A tyrosine on a helix of the target lies ringed by aromatic and aliphatic side chains of a 92-residue minibinder, at one end of a long, mostly helical binding site. The target is a transcriptional coactivator p15 (PC4) C-terminal domain-containing protein from candidate division MSBL1, possibly just one domain of it.

Target sequence: MADEDVLVSDEIRKDDQTVVRVQVKEFKGSYYFDIREWKDKGSYKGPTKKGVNIPLDRAFNIADVVSDVLEKAYEKMDEHVKEAQEEEMKKDLGSLKKKYGSHT

Starting binder: SALKSYIKAFSKFGYSPAETATLYLLAFLVAMGVSLDKAIDIAVRDVKNELGMELPMEEEELKKKLKESIEKGGKYAIPFRYLYKKIKKVLQ

All structures and binding effects here are model predictions, and experiments might show otherwise. That tyrosine is the target's Tyr74. Mutated residues always belong to the binder, and the partners they touch to the target. Each round is compared with the baseline, the best design so far.

## Round 1

What does Phe28→Thr/Asp46→Asn do? Phe28 rests against the target's Leu93, Leu96, Lys97 and Tyr100, and Asp46 hydrogen-bonds to Tyr100.

Prediction: Predicted binding is about the same, and the baseline stays. Thr28 keeps only the leucines, and Asn46 loses the hydrogen bond. The binder's Leu25 and Met32 now reach Leu96, which may compensate.

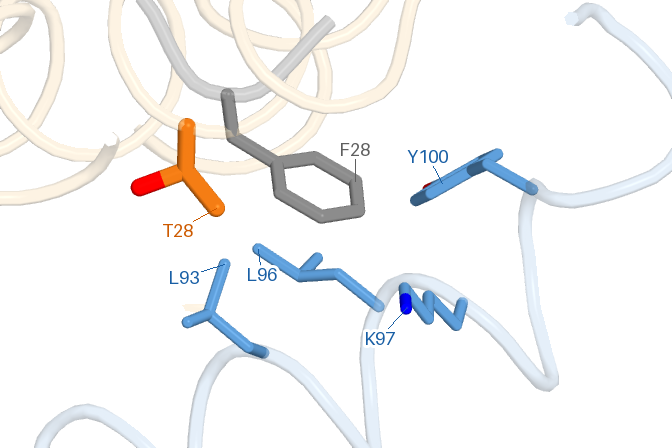
Phe28→Thr near Leu93, Leu96, Lys97 and Tyr100, with the old side chain gray, the new one orange and target residues blue. Dashes in these pictures mark polar contacts in a single prediction; some don't hold up in repeat predictions, and the text doesn't count them.

## Round 2

How does Tyr24→Arg/Ile87→His fare? Both original residues touch the target's Met89, while Tyr24 also hydrogen-bonds to Asp92 and Ile87 meets Leu93.

Prediction: Predicted binding is weaker, so the pair is dropped. No reliable bound structure emerges, but polar replacements plausibly suit the greasy Met89 and Leu93 poorly.

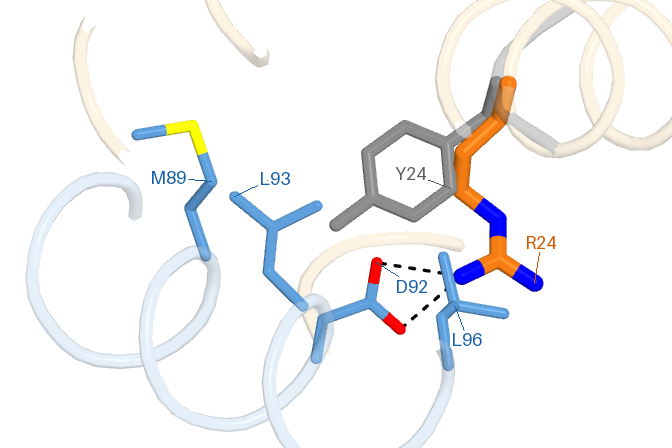
Tyr24→Arg with the target's Met89, Asp92, Leu93 and Leu96.

## Round 3

What follows from Ser5→Phe/Phe13→Asp? In helix 1, Ser5 grazes the target's Gln85, and Phe13 covers Ala73, Tyr74 and Met77.

Prediction: The pair is predicted to destabilize the complex and is discarded. The binder's placement is uncertain. Burying a carboxylate against this nonpolar patch could be costly, though Phe5 may share the blame.

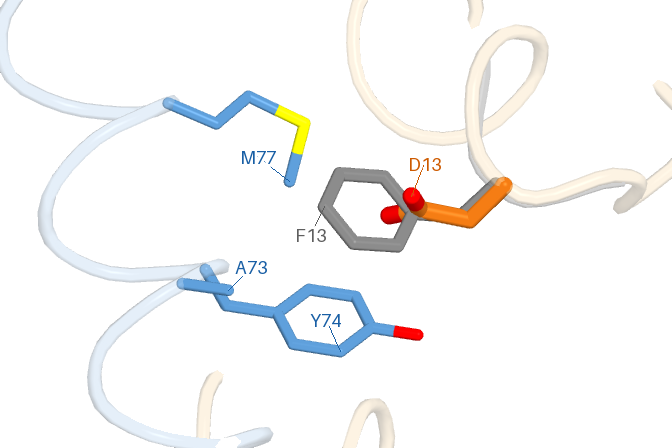
Phe13→Asp, overlaid on the earlier pose, beside the target's Ala73, Tyr74 and Met77.

## Round 4

What about Phe13→Leu/Met32→Thr? Phe13 covers the same patch, and Met32, in helix 2, touches the target's Lys97 and Thr104.

Prediction: Predicted binding hardly changes, and the baseline holds. Leu13 retains Tyr74 and Met77, suggesting that position 13 needs hydrophobic bulk more than a ring. Thr32 only brushes Thr104, while the binder's Arg81 gains a salt bridge to Glu71.

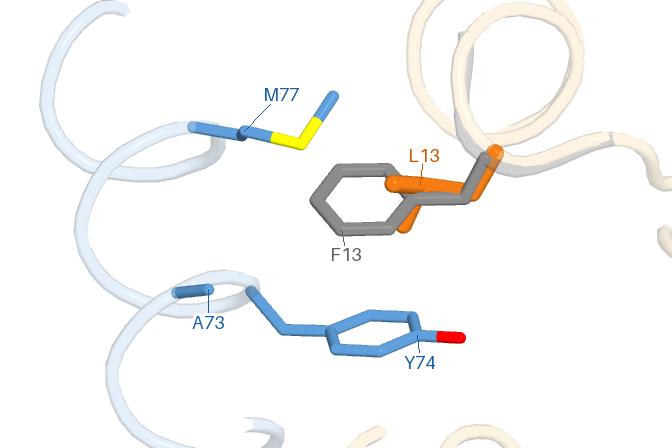
Phe13→Leu beside the target's Ala73, Tyr74 and Met77.

## Round 5

How does the complex respond to Leu3→Arg/Ile78→Thr/Lys85→Tyr/Lys86→Gln? Leu3 skims the target's Asp92. In helix 5, Ile78 contacts Ser67, Leu70, Glu71 and Tyr74, Lys85 pairs with Glu71, and Lys86 pairs with Asp78 while touching Met89.

Prediction: Predicted binding is weaker, and the set is rejected. The model finds no convincing arrangement, perhaps because two salt bridges and some nonpolar packing are removed together.

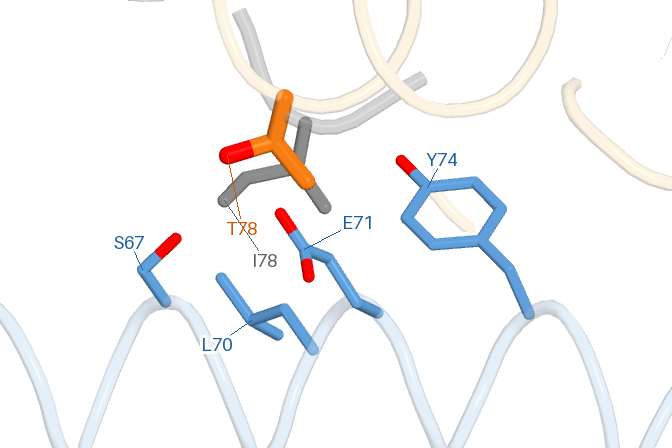
Ile78→Thr near the target's Ser67, Leu70, Glu71 and Tyr74.

## Round 6

What comes of Arg81→Lys/Tyr82→Ile/Lys86→Phe/Ile87→Pro, all in helix 5? Arg81 grazes the target's Ser67 and Glu71. Tyr82 lies on Tyr74, Glu75 and Asp78, hydrogen-bonding to the last. Lys86 meets Asp78 and Met89, and Ile87 touches Met89 and Leu93.

Prediction: These mutations are predicted to stabilize the complex greatly, and they form the new baseline. Lys81 makes a salt bridge to Glu71, Ile82 keeps the packing without the hydrogen bond, and Pro87 retains Leu93. Phe86 spreads across the target's Lys82, Glu86, Met89 and Lys90, whose methylene groups can cushion a ring. The binder's Tyr6 also settles onto Met77, Asp78 and Val81. Broader nonpolar contact is a likely reason, but no single mutation can be credited.

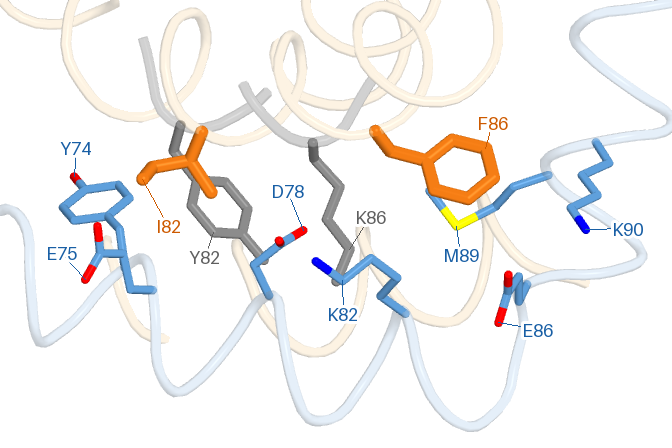
Tyr82→Ile/Lys86→Phe along the target's Tyr74, Glu75, Asp78, Lys82, Glu86, Met89 and Lys90.

## Round 7

What is the effect of Tyr24→Arg/Gly33→Asn/Pro79→Ile/Phe86→Glu? Tyr24 hydrogen-bonds to the target's Asp92, loop residue Gly33 brushes Thr104, Pro79 rests on Tyr74, and Phe86 covers the patch around Met89.

Prediction: Predicted binding is far weaker, with no trustworthy pose, and the baseline stays. Among several possible causes, a glutamate at 86 would give up the ring's packing and sit near the target's own Glu86.

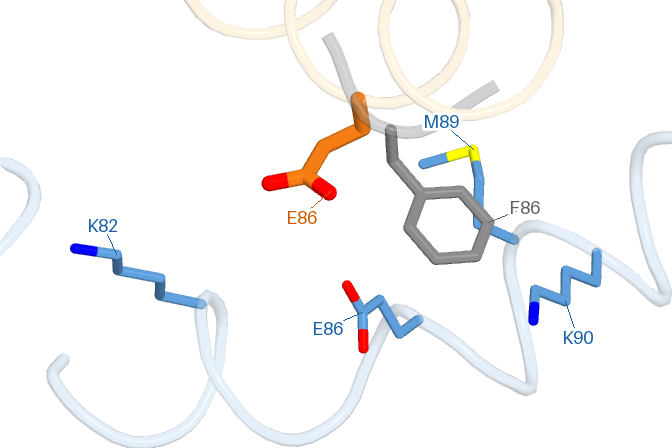
Phe86→Glu facing the target's Lys82, Glu86, Met89 and Lys90.

## Round 8

Does Glu50→Asp/Ala77→Gly change anything? Glu50, in helix 3, forms a salt bridge with the target's Lys99, and Ala77 has no lasting partner.

Prediction: Predicted binding is stronger, and both are carried forward. Asp50 keeps the bridge, and Gly77 makes no steady contact, so local contacts do not explain the gain. The binder's N-terminus rearranges, losing hydrogen bonds to Gln85 while Ser1 bonds to Glu88 and Asp92, and Ala2's backbone to Asp92.

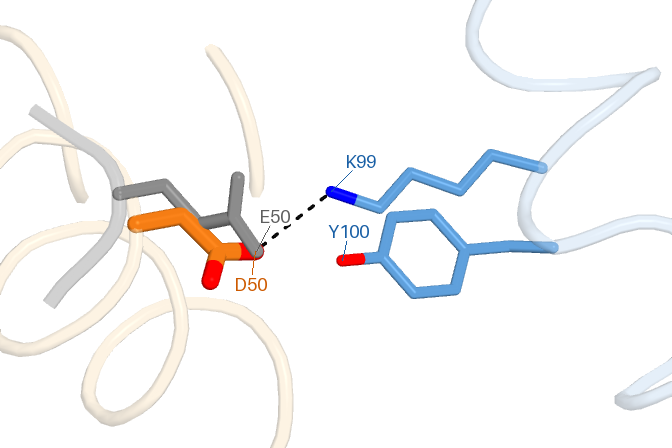
Glu50→Asp near the target's Lys99 and Tyr100.

## Round 9

Where does Phe10→Leu/Glu54→Lys lead? Phe10, in helix 1, touches the target's Met77, while Glu54 lies in a loop without a steady partner.

Prediction: The pair is predicted to stabilize the complex and joins the baseline. Leu10 reaches both Tyr74 and Met77, so its branched side chain may fit better. Lys54 makes no lasting contact, though its charge could help near an acid-rich target.

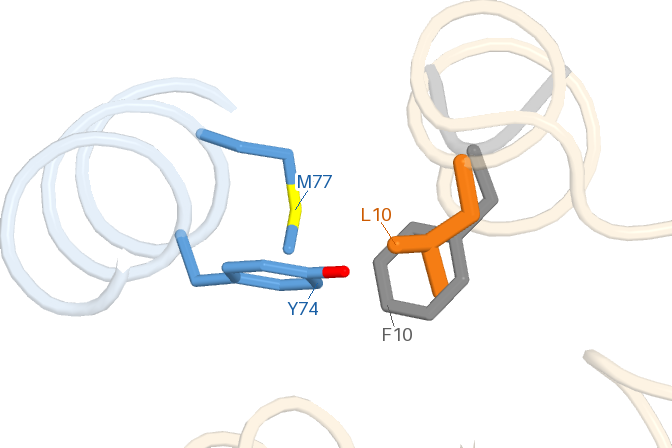
Phe10→Leu beside the target's Tyr74 and Met77.

## Round 10

What happens with Ile7→Met/Phe86→His? Ile7 has no regular target contact, and Phe86 lies across the target's Lys82, Glu86, Met89 and Lys90.

Prediction: Predicted binding is much weaker, and neither is kept. The binder cannot be placed reliably. Histidine's smaller, more polar ring may cover the patch poorly, although Met7 could disturb the fold.

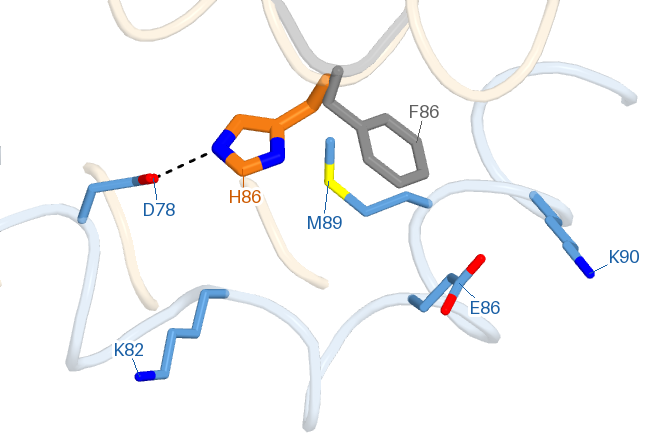
Phe86→His among the target's Asp78, Lys82, Glu86, Met89 and Lys90.

## Round 11

How does Tyr15→Lys/Arg45→Lys compare? Loop residue Tyr15 both packs against and hydrogen-bonds to the target's Tyr74, while Arg45 skims Tyr100.

Prediction: A large destabilization of the complex is predicted, so the baseline stands. Lys15 scarcely reaches Tyr74, Lys45 has no steady partner, and the binder's Pro87 loses Leu93. The lost tyrosine pairing seems the likelier cause, since Arg45 made little contact.

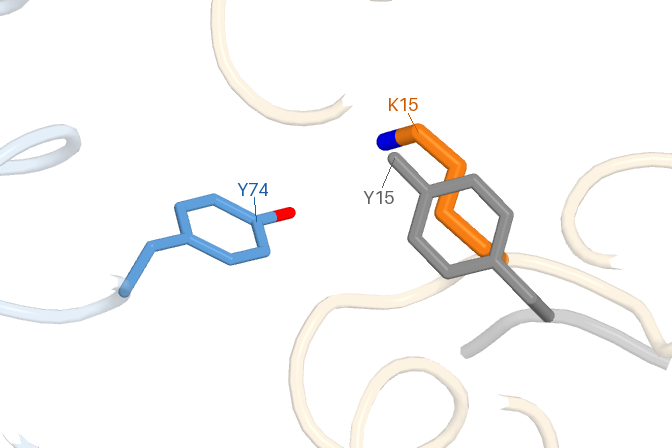
Tyr15→Lys next to the target's Tyr74.

## Round 12

What does Arg45→Asn/Phe86→Ile bring? Arg45 lightly touches the target's Tyr100, and Phe86 spans Lys82, Glu86, Met89 and Lys90.

Prediction: Predicted binding is far weaker, and the pair is dropped. Asn45 lacks steady contact, and Ile86 holds only Lys82 and Met89. The binder's Ile82 also loses Tyr74. Hydrophobicity alone may not replace a broad ring, though the change at 45 clouds the comparison.

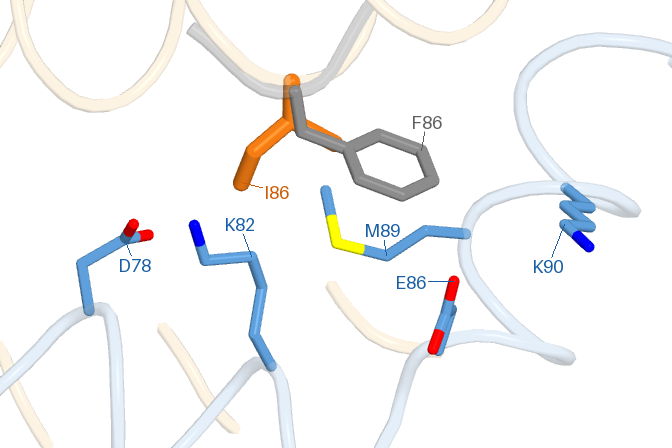
Phe86→Ile among the target's Asp78, Lys82, Glu86, Met89 and Lys90.

## Round 13

What results from Ala2→Pro/Tyr24→Phe/Met32→Gln/Ile78→Pro? Ala2 touches the target's Gln85, and both its backbone and Tyr24 hydrogen-bond to Asp92. Met32 spans Leu93, Leu96, Lys97, Tyr100 and Thor104's end of the site, and Ile78 meets Leu70, Glu71 and Tyr74.

Prediction: The set is predicted to destabilize the complex severely and is discarded. No dependable pose remains. Proline lacks a backbone NH and phenylalanine a hydroxyl, so both bonds to Asp92 are probably lost, along with some nonpolar packing.

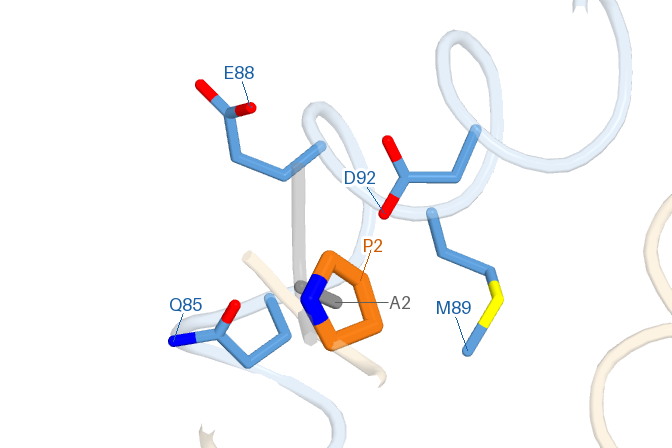
Ala2→Pro near the target's Gln85, Glu88, Met89 and Asp92.

## Round 14

How about Ala9→Leu/Ile78→Pro/Lys85→Phe/Pro87→Ile? Ala9 touches the target's Met77, and Ile78 contacts Leu70, Glu71 and Tyr74. Lys85 now pairs with Glu75, and Pro87 rests on Leu93.

Prediction: Predicted binding is much weaker, leaving the baseline in place and the bound structure unresolved. Crowding at Met77, a lost salt bridge and a reshaped helix 5 are all plausible causes.

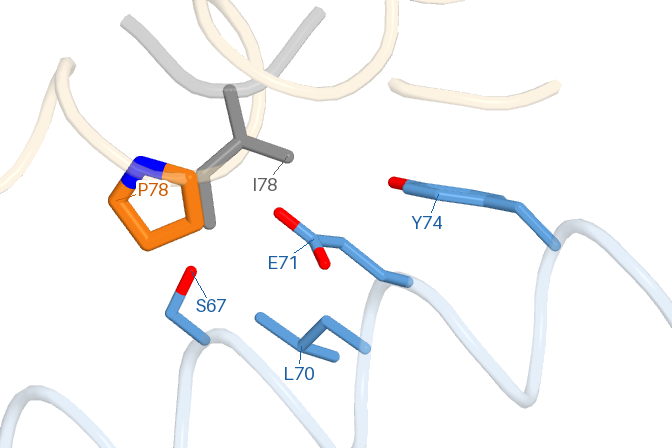
Ile78→Pro near the target's Ser67, Leu70, Glu71 and Tyr74.

## Round 15

What is expected of Val34→Leu/Phe86→Tyr? Val34, in a loop, touches the target's His103, and Phe86 covers the Met89 patch.

Prediction: Predicted binding is far weaker, and the pair is rejected. Leu34 adds Thr104, Tyr86 trades Lys82 for Gln85, and the binder's N-terminal contacts shuffle. These modest shifts hardly explain so large a loss, though the added hydroxyl may displace the ring.

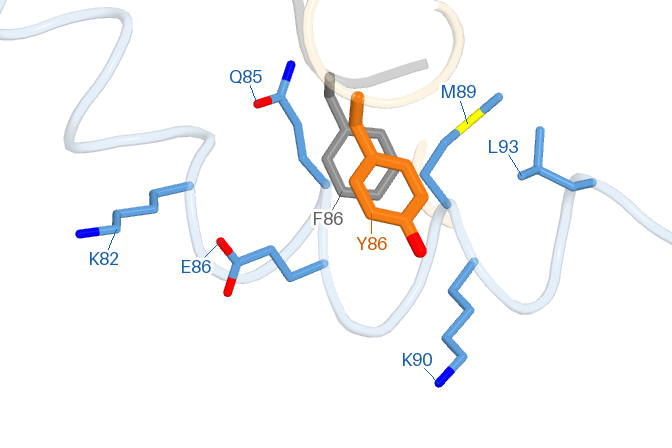
Phe86→Tyr with the target's Lys82, Gln85, Glu86, Met89, Lys90 and Leu93.

## Round 16

How does Ala9→Val/Asp46→His turn out? Ala9 sits against the target's Met77, while Asp46 now forms a salt bridge with Lys99 besides its hydrogen bond to Tyr100.

Prediction: The mutations are predicted to destabilize the complex sharply and are not kept. Val9 still touches Met77, but His46 holds neither partner, and the binder's Ser1 and Ala2 lose their hydrogen bonds. The missing polar links probably contribute.

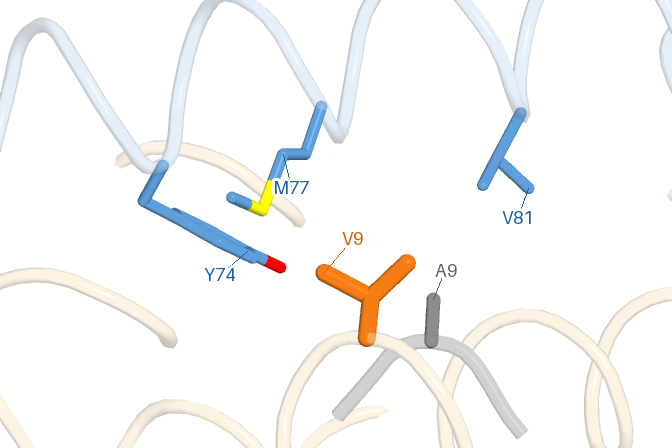
Ala9→Val beside the target's Tyr74, Met77 and Val81.

## Round 17

What does Ser1→Asn/Lys85→Ile do? Ser1 hydrogen-bonds to the target's Asp92 and makes a backbone hydrogen bond with Glu88. Lys85 pairs with Glu75.

Prediction: Predicted binding is much weaker, and the baseline holds. The model gives no firm placement. Isoleucine cannot form the salt bridge, and asparagine may fit the N-terminal site less well.

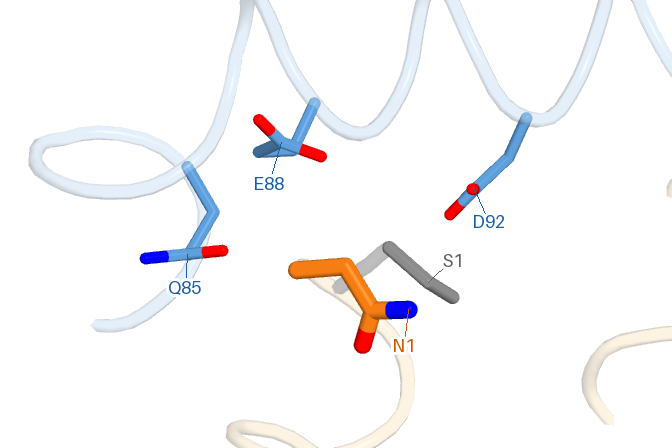
Ser1→Asn, overlaid on the earlier pose, near the target's Gln85, Glu88 and Asp92.

## Round 18

What follows from Ala2→Gly/Ile42→Val? Ala2 touches the target's Gln85 and bonds to Asp92 through its backbone. Ile42, in helix 3, lies against Tyr100 and His103.

Prediction: Predicted binding is weaker, so both are dropped. Gly2 makes only glancing contacts, and Ser1 loses its hydrogen bonds, perhaps because glycine loosens the helix start. Val42 keeps Tyr100, but both it and the binder's Lys38 lose His103.

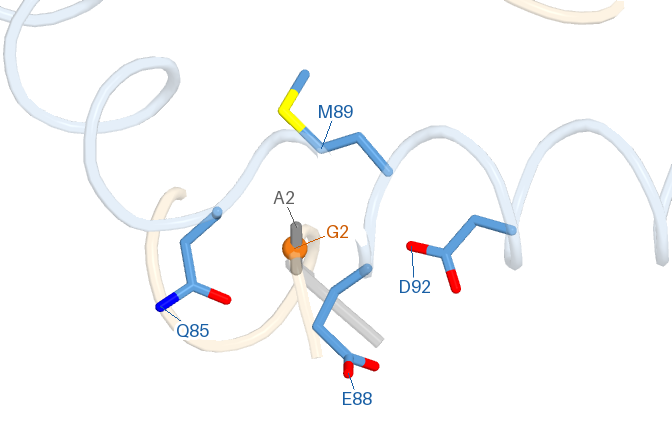
Ala2→Gly near the target's Gln85, Glu88, Met89 and Asp92.

## Round 19

How does Ser1→Thr/Asp46→Trp fare? Ser1 bonds to the target's Glu88 and Asp92, and Asp46 to Lys99 and Tyr100.

Prediction: The pair is predicted to destabilize the complex greatly and is discarded. Thr1 merely brushes Glu88, Trp46 only grazes Lys99 and Tyr100, and the binder's Ile42 loses His103. Added bulk apparently fails to replace either set of polar bonds.

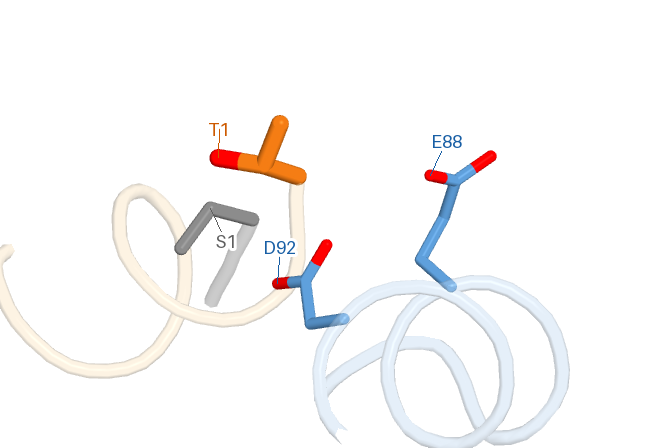
Ser1→Thr beside the target's Glu88 and Asp92.

## What the predictions favor

The best design is the round 9 baseline, carrying Phe10→Leu/Glu50→Asp/Glu54→Lys/Ala77→Gly/Arg81→Lys/Tyr82→Ile/Lys86→Phe/Ile87→Pro. Its interface is modelled with confidence, and its predicted binding is far stronger than the starting binder's.

Final binder: SALKSYIKALSKFGYSPAETATLYLLAFLVAMGVSLDKAIDIAVRDVKNDLGMKLPMEEEELKKKLKESIEKGGKYGIPFKILYKFPKKVLQ

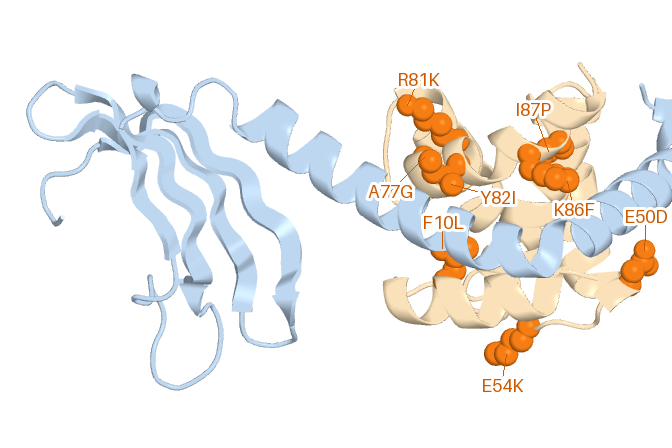
The final complex, with the target pale blue, the binder pale orange and side chains that differ from the start as orange spheres.

Because mutations always came in groups, each preference is an inference. The predictions favor nonpolar cover along the target's helical face. Around its Tyr74 and Met77, that means binder Leu10, Phe or Leu at 13, Tyr15, Ile78 and Ile82, with a small Ala9. The target's Met89 patch favors Phe86, since every variant replacing it has much weaker predicted binding. Its Leu93, Leu96 and Tyr100 are covered by binder Phe28, Met32, Ile42 and Pro87, although threonine at 28 or 32 is tolerated in the starting design.

At the edges, the predictions favor complementary polar groups: binder Lys81 and Lys85 for the target's Glu71 and Glu75, Asp46 and Asp50 for its Lys99, and Ser1, Ala2 and Tyr24 for hydrogen bonds to its Asp92. They argue against charges on the nonpolar patches, bulky rings at binder position 46, removing the lysine at 85, and disturbing the binder's first two residues.